The target is an HTH cro/C1-type domain-containing protein from Bacillota.

Target sequence: MRRKGAERDSIYMVVAKNIKYYRKSRNMTQAQLAEKTEYSHEFIRRIEAPNSRKNFSLDTVSNIARALDIDIELLFEKREVETEKQP

Starting nanobody (both chains numbered sequentially): QVQLQESGGGLVQAGGSLRLSCAASAALDDIKVFGWYRQAPGKERAAAAAANNDGNTLAADSVKGRFTISRDNAKNTVYLQMNSLKPEDTAVYYCAAPVYTGGRERYWGQGTQVTVSS

Structure prediction before any mutation:
């Protein structure tokens, strides 16, 4: 029997999509975000990667939100704009 | 405007449990993200746990495995279950939520004191 239905994004995927969105809206590269958070470029790359295994805490999300100058809650909200518009 | 009101704080011995409540004036379906924050004496307010309306949750390292967020949409209330409490969990706990009402607004409760004695 095949499992059907939309696969729910994990919290890590939701946060990753938002980090990328807000980072790009500030014209910031991954390297620049890494520098501002004092995380490695590889760490930022891994956080944003859609298929990488992720194990980060709310502390990490908070530091990134501060670097992006946004409220932390923005990184948790699912955004319909990233989803292809419905017909 | 959304109003948030925390309750359930108090004095508890180390190792004990408390459940905080945050009652919202708006239906929780309108609140897409919810956060619990705390401010310990002499420290800045920091996020302890957060959840979105899909049940996705994340916690700070200091409370991971001990604190759990839940919600009851029928009562417009969000909860923070705090287990295995430690003296360092002593803080004023706040709930907060962003609401979309023609612009983005962030609403805070007044806070509830949690004191964990050794």
């Amino acid at each position: 029997m095949r499992r059907k239905g939309a696969e729910r994004d994990s919290i890590y995927m939701v946060v990753a999509k938002n980090i990328k969105y807000y980072r790009k809206s500030r014209n910031m590269t991954q390297a620049q975000l890494a520098e501002k958070t004092e995380y490695s470029h590889e760490f930022i790359r891994r956080i944003e990667a859609p298929n990488s295994r992720k194990n980060f805490s709310l502390d990490t999300v908070s530091n990134i939100a501060r670097a992006l100058d946004i409220d932390i809650e923005l990184l948790f909200e699912k955004r319909e704009v990233e989803t292809e518009k419905q017909p | 405007q959304v109003q948030l009101q925390e309750s359930g704080g108090g004095l508890v011995q180390a190792g004990g449990s408390l459940r905080l409540s945050c009652a919202a004036s708006a239906a929780l379906d309108d609140i897409k993200v919810f956060g619990w924050y705390r401010q310990a004496p002499g420290k800045e307010r920091a996020a302890a746990a957060a959840a979105n309306n899909d049940g996705n949750t994340l916690a700070a390292d200091s409370v991971k495995g001990r604190f759990t967020i839940s919600r009851d949409n029928a009562k417009n209330t969000v909860y923070l279950q705090m287990n295995s409490l430690k003296p360092e969990d002593t803080a004023v706990y706040y709930c907060a939520a962003p609401v979309y009402t023609g612009g983005r607004e962030r609403y805070w409760g007044q806070g509830t004191q949690v004191t964990v004695s050794s």

All structures and binding outcomes here are computed predictions, and none has been tested by experiment.

## Mutant 1: L58F+Y100L

Binder L58, in CDR2, rests against target I11, Y12, F56, S57, L58 and F76, while Y100, in CDR3, hydrogen-bonds to target E77. With L58F+Y100L, the binder is predicted to bind far less tightly than the starting design. No reliable complex emerges. Phenylalanine may crowd the hydrophobic site, but leucine at position 100 also gives up a hydrogen-bonding group, so either change could be responsible.

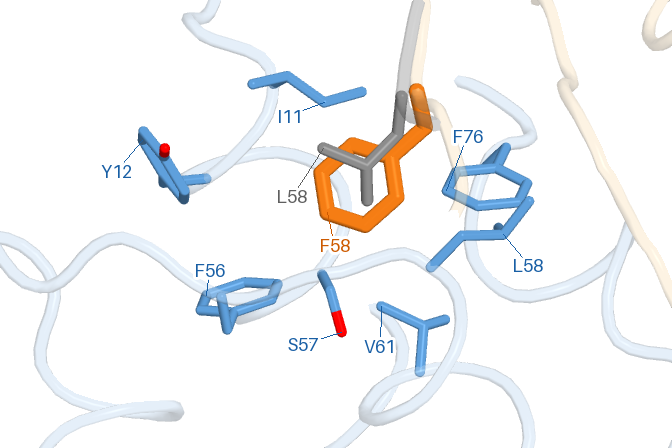
L58F beside target I11, Y12, F56, L58 and F76, with the old side chain in gray, the new one in orange and target residues in blue. These views use one predicted model apiece and draw its polar contacts as dashes; a bond that most other predictions lack is treated as absent in the text.

## Mutant 2: N52H+L58V

Binder N52 hydrogen-bonds to the backbone of target F76, a residue that binder L58 also touches. Modelled with the target, N52H+L58V is seemingly a much weaker binder. Its placement is too uncertain to assign contacts. Valine may underfill the hydrophobic site, or the histidine ring may not fit where asparagine does.

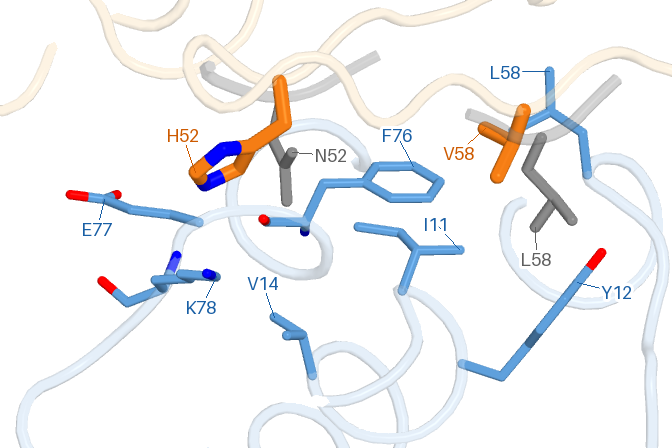
L58V and N52H near target I11, Y12, L58 and F76.

## Mutant 3: L58I+R104K

This mutant alters binder L58 again, along with R104, which only grazes target D71. Together, the changes compromise the predicted affinity. I58 keeps target Y12, L58 and F76 but loses I11, F56 and S57, and binder D61 loses its hydrogen bond to target S57. K104 gains a salt bridge to target D69. Isoleucine branches closer to the backbone than leucine and plausibly fills the site less well, though its effect is not isolated.

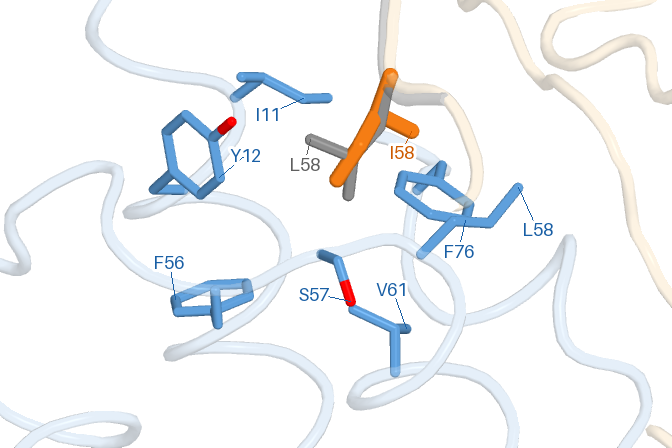
L58I among target I11, Y12, F56, S57, L58 and F76.

## Mutant 4: N53R

Binder N53, in CDR2, has no stable contact with the target. All told, the N53R variant is expected to bind more weakly. Arginine finds no lasting partner either, and although binder R104 gains a salt bridge to target D69, the contacts do not explain the decline.

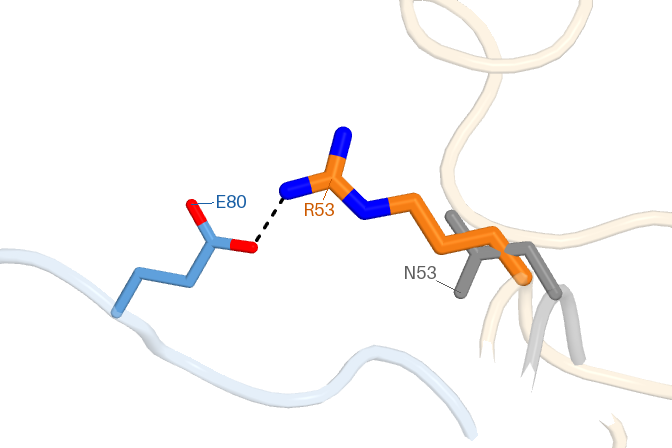
N53R with target E80.

## Mutant 5: L58Y+Y100L

Tyrosine replaces binder L58 at the hydrophobic site, and leucine replaces Y100, the partner of target E77. With L58Y+Y100L, predicted binding is far less tight, and no dependable binding mode is found. A large ring with a polar hydroxyl may suit the site poorly, but Y100L, shared with mutant 1, could account for both results.

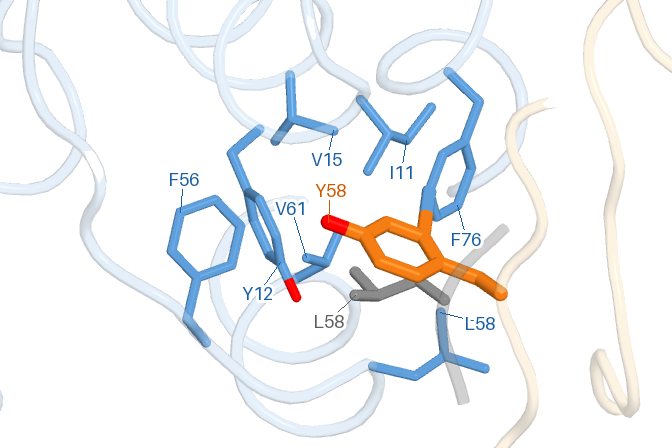
L58Y surrounded by target I11, Y12, V15, F56, L58 and F76.

## Mutant 6: V33L

Binder V33, in CDR1, lies against target E73, F76 and E77. The modelled V33L variant is a much weaker binder and cannot be placed on the target with confidence. Since both residues are hydrophobic, the likely cause is shape: the longer leucine may not fit the space that valine occupies.

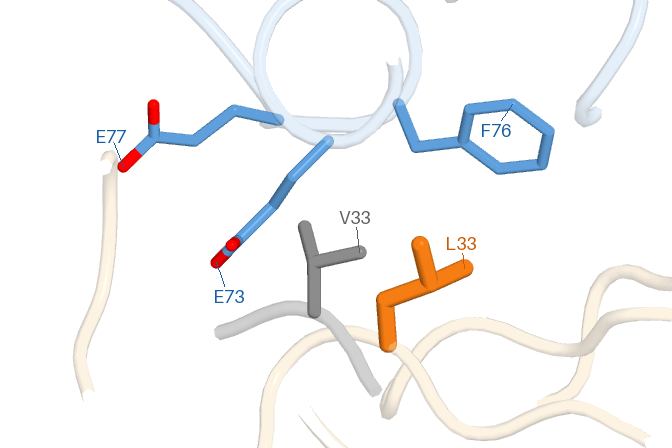
V33L facing target E73, F76 and E77.

## Mutant 7: N56L+A59I

Binder N56 touches target I11, and the backbone of A59 hydrogen-bonds to that of target L58. Introduced into the binder, N56L+A59I lowers the computed affinity. L56 touches target S10 as well as I11, and I59 retains the backbone bond. These contacts offer no clear explanation, although added hydrophobic bulk may be unhelpful at either position.

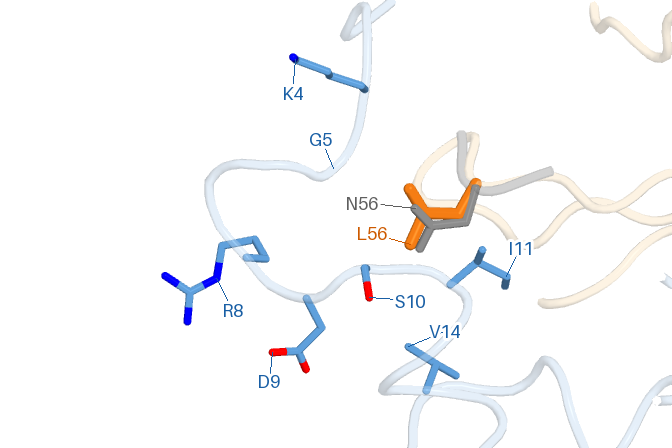
N56L alongside target R8, D9, S10 and I11.

## Mutant 8: N56Q

Here binder N56, the neighbour of target I11, is lengthened by one methylene group. The N56Q variant is predicted to bind more strongly and replaces the starting design as the current lead. Q56 keeps the I11 contact and adds a hydrogen bond to the backbone of target D9. The extra reach probably brings its amide to a partner that asparagine misses.

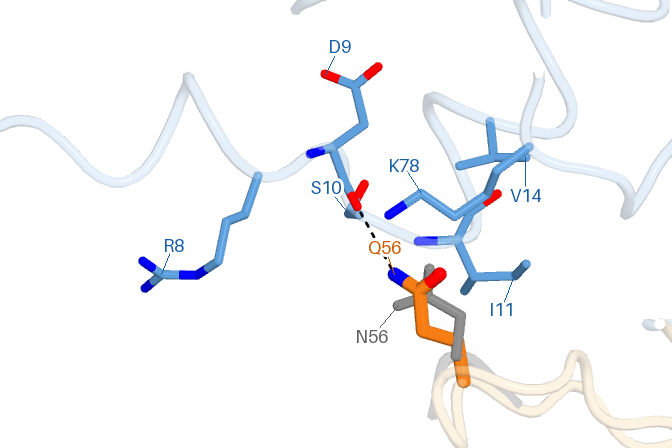
N56Q alongside target D9, S10 and I11.

## Mutant 9: D30S

Binder D30, in CDR1, makes no persistent target contact. With D30S, the binder appears in the model to bind about as tightly as the current lead, and the change is not kept. Serine is likewise unengaged, suggesting that the charge here matters little.

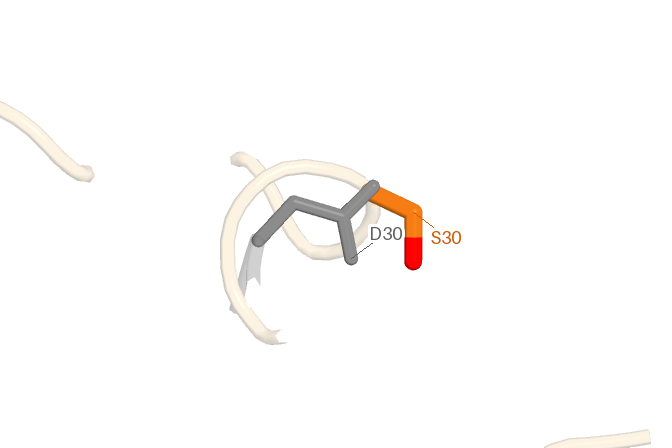
D30S, with no target residue close enough to be drawn.

## Mutant 10: K32R+R106K

Binder K32 touches target E77, while R106 forms salt bridges with target D71 and E73. In the modelled complex, K32R+R106K is a stronger binder, and it becomes the current lead. R32 still touches E77, and K106 preserves both salt bridges while also resting against D71. Lysine may fit this acidic pair more snugly, though this comparison alone cannot separate the two changes.

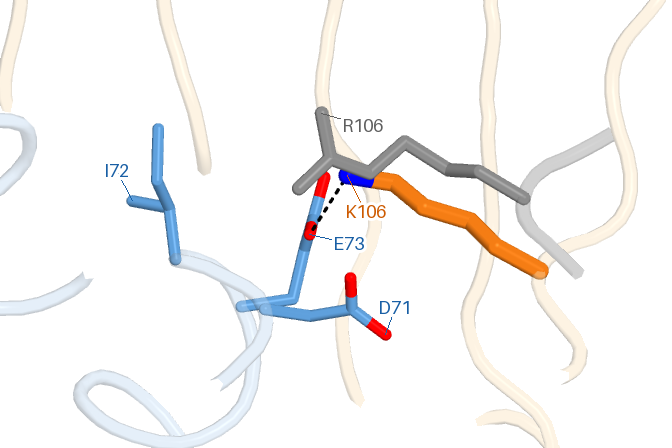
R106K next to target D71, I72 and E73.

## Mutant 11: R32K

Binder R32, which lies against target E77, reverts to lysine while K106 remains. The predicted affinity is essentially conserved, and the current lead keeps R32. K32 only brushes E77, so close contact here seems dispensable, and the preceding gain probably comes mainly from R106K.

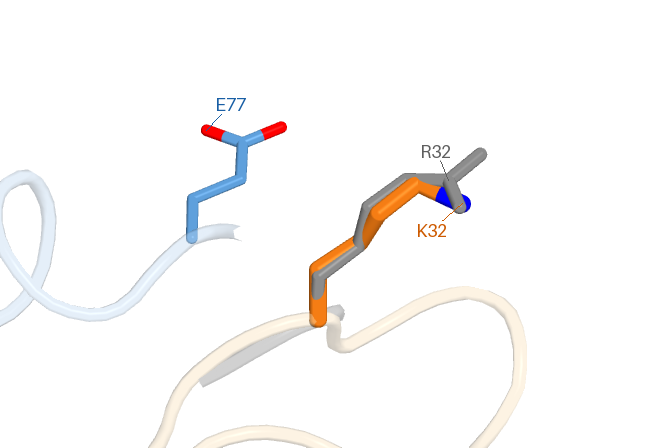
R32K next to target E77.

## Mutant 12: P98L

Binder P98, in CDR3, sits against target E73. All told, the P98L variant is computed to bind more strongly and is carried forward. L98 retains E73 and reaches target L74, probably burying more hydrophobic surface. Binder A50 also gains contact with target L58, and R104 forms a salt bridge with target E77, so a wider adjustment may contribute.

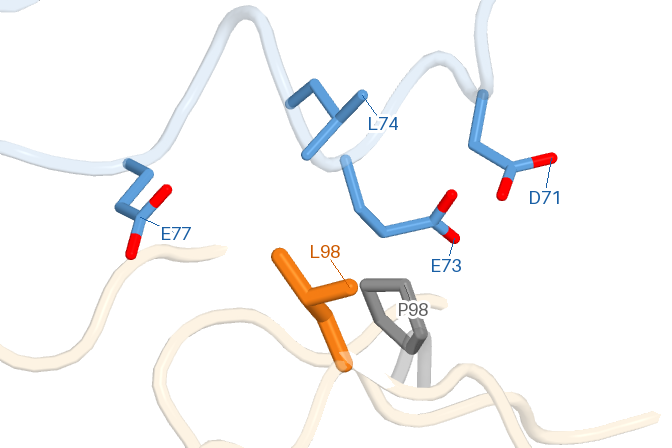
P98L near target D71, E73, L74 and E77.

## Mutant 13: D54T

Binder D54 lies against target K78 and forms a salt bridge with it. With D54T, predicted binding is about as tight, and the current lead stands. T54 still touches K78 without the charge pairing, and binder L58 loses target I11. New hydrogen bonds from binder R32 and N53 to the target K78 backbone may compensate.

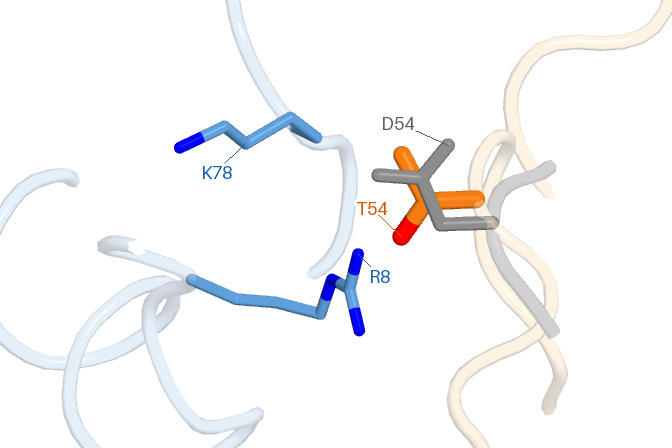
D54T near target R8 and K78.

## Mutant 14: Q56R+T57D

Binder Q56 engages the target D9 backbone and I11, whereas T57 only skims target I11 and F76. Modelled with the target, Q56R+T57D is seemingly a weaker binder. R56 preserves both of glutamine's contacts, and D57 just grazes I11. Farther away, binder L98 loses target L74, and K106 sits less closely against target D71. Either new charge might shift the binder, so the D9 hydrogen bond alone does not seem sufficient.

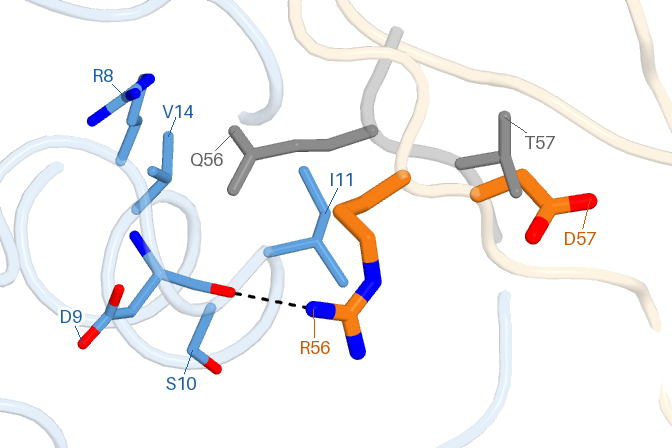
Q56R and T57D near target R8, D9, S10 and I11.

## Mutant 15: Q56M+L58W+K106Y

These changes replace binder Q56, bonded to the target D9 backbone, L58, in the hydrophobic site, and K106, paired with target D71 and E73. Their combination severely compromises the predicted affinity. M56 spreads across target D9, S10, I11 and V14 without the hydrogen bond, and Y106 touches target D71, E73 and L74 without salt bridges. W58 loses target Y12 and F56, and binder A59 loses its backbone bond to target L58. Tryptophan may wedge the chains apart, but any of these losses could matter.

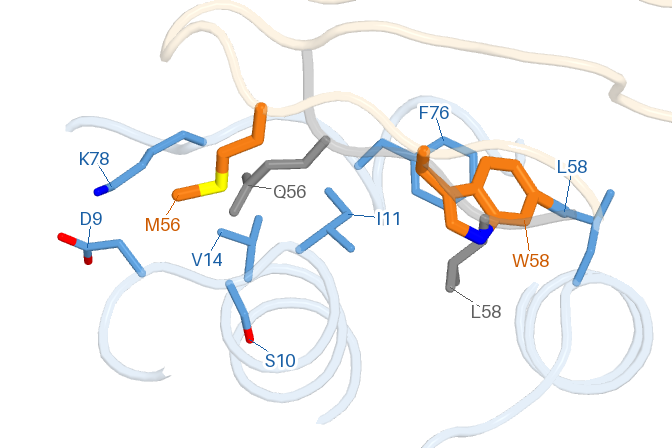
L58W and Q56M near target D9, I11, V14, L58 and F76.

## Mutant 16: T57S+G103T+R104Y

Binder T57 lightly touches target I11 and F76, G103 has no lasting contact, and R104 forms a salt bridge with target E77. The T57S+G103T+R104Y variant is expected to bind more strongly and becomes the current lead. S57 and T103 engage the target no more than their predecessors, while Y104 hydrogen-bonds to E77 and lies against both it and target L74. Binder V33 loses target E77, and A50 loses target L58. Tyrosine's pairing of a hydrophobic ring with a hydroxyl is a plausible source of the gain, but no mutant tests it alone.

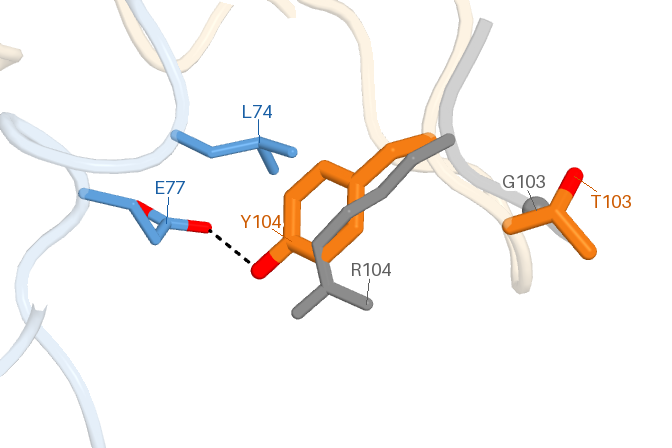
R104Y and G103T near target L74 and E77.

## What the predictions favor

The best design overall carries K32R+N56Q+T57S+P98L+G103T+R104Y+R106K. Its interface is modelled with confidence, and it is predicted to bind far more strongly than the starting design.

Final sequence: QVQLQESGGGLVQAGGSLRLSCAASAALDDIRVFGWYRQAPGKERAAAAAANNDGQSLAADSVKGRFTISRDNAKNTVYLQMNSLKPEDTAVYYCAALVYTGTYEKYWGQGTQVTVSS

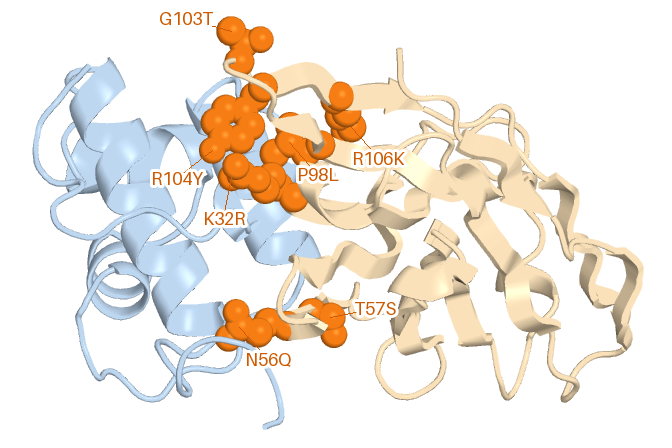
The final complex, with the target in pale blue, the binder in pale orange and side chains that differ from the start as orange spheres.

The predictions favor leucine at binder position 58, against target I11, Y12, F56, L58 and F76, and a compact valine at 33, against target E73 and F76. Every mutant replacing L58 fares worse, although each carries other changes too. Around these anchors, the final model retains hydrogen bonds from binder Y37 to target E73, N52 to the target F76 backbone, A59 to the target L58 backbone, and D61 to target S57.

At the target's N-terminal loop, glutamine is favored at binder 56 to reach the D9 backbone. Along the target's acidic stretch, the preferred residues are lysine at binder 106 for D71 and E73, leucine at 98 for L74 and, less certainly, tyrosine at 104 for L74 and E77. Binder positions 30, 32 and 54 tolerate the substitutions tried. The predictions argue against enlarging V33, placing arginine at 53, reshaping L58, or trading the polar interactions at 56 and 106 for hydrophobic bulk.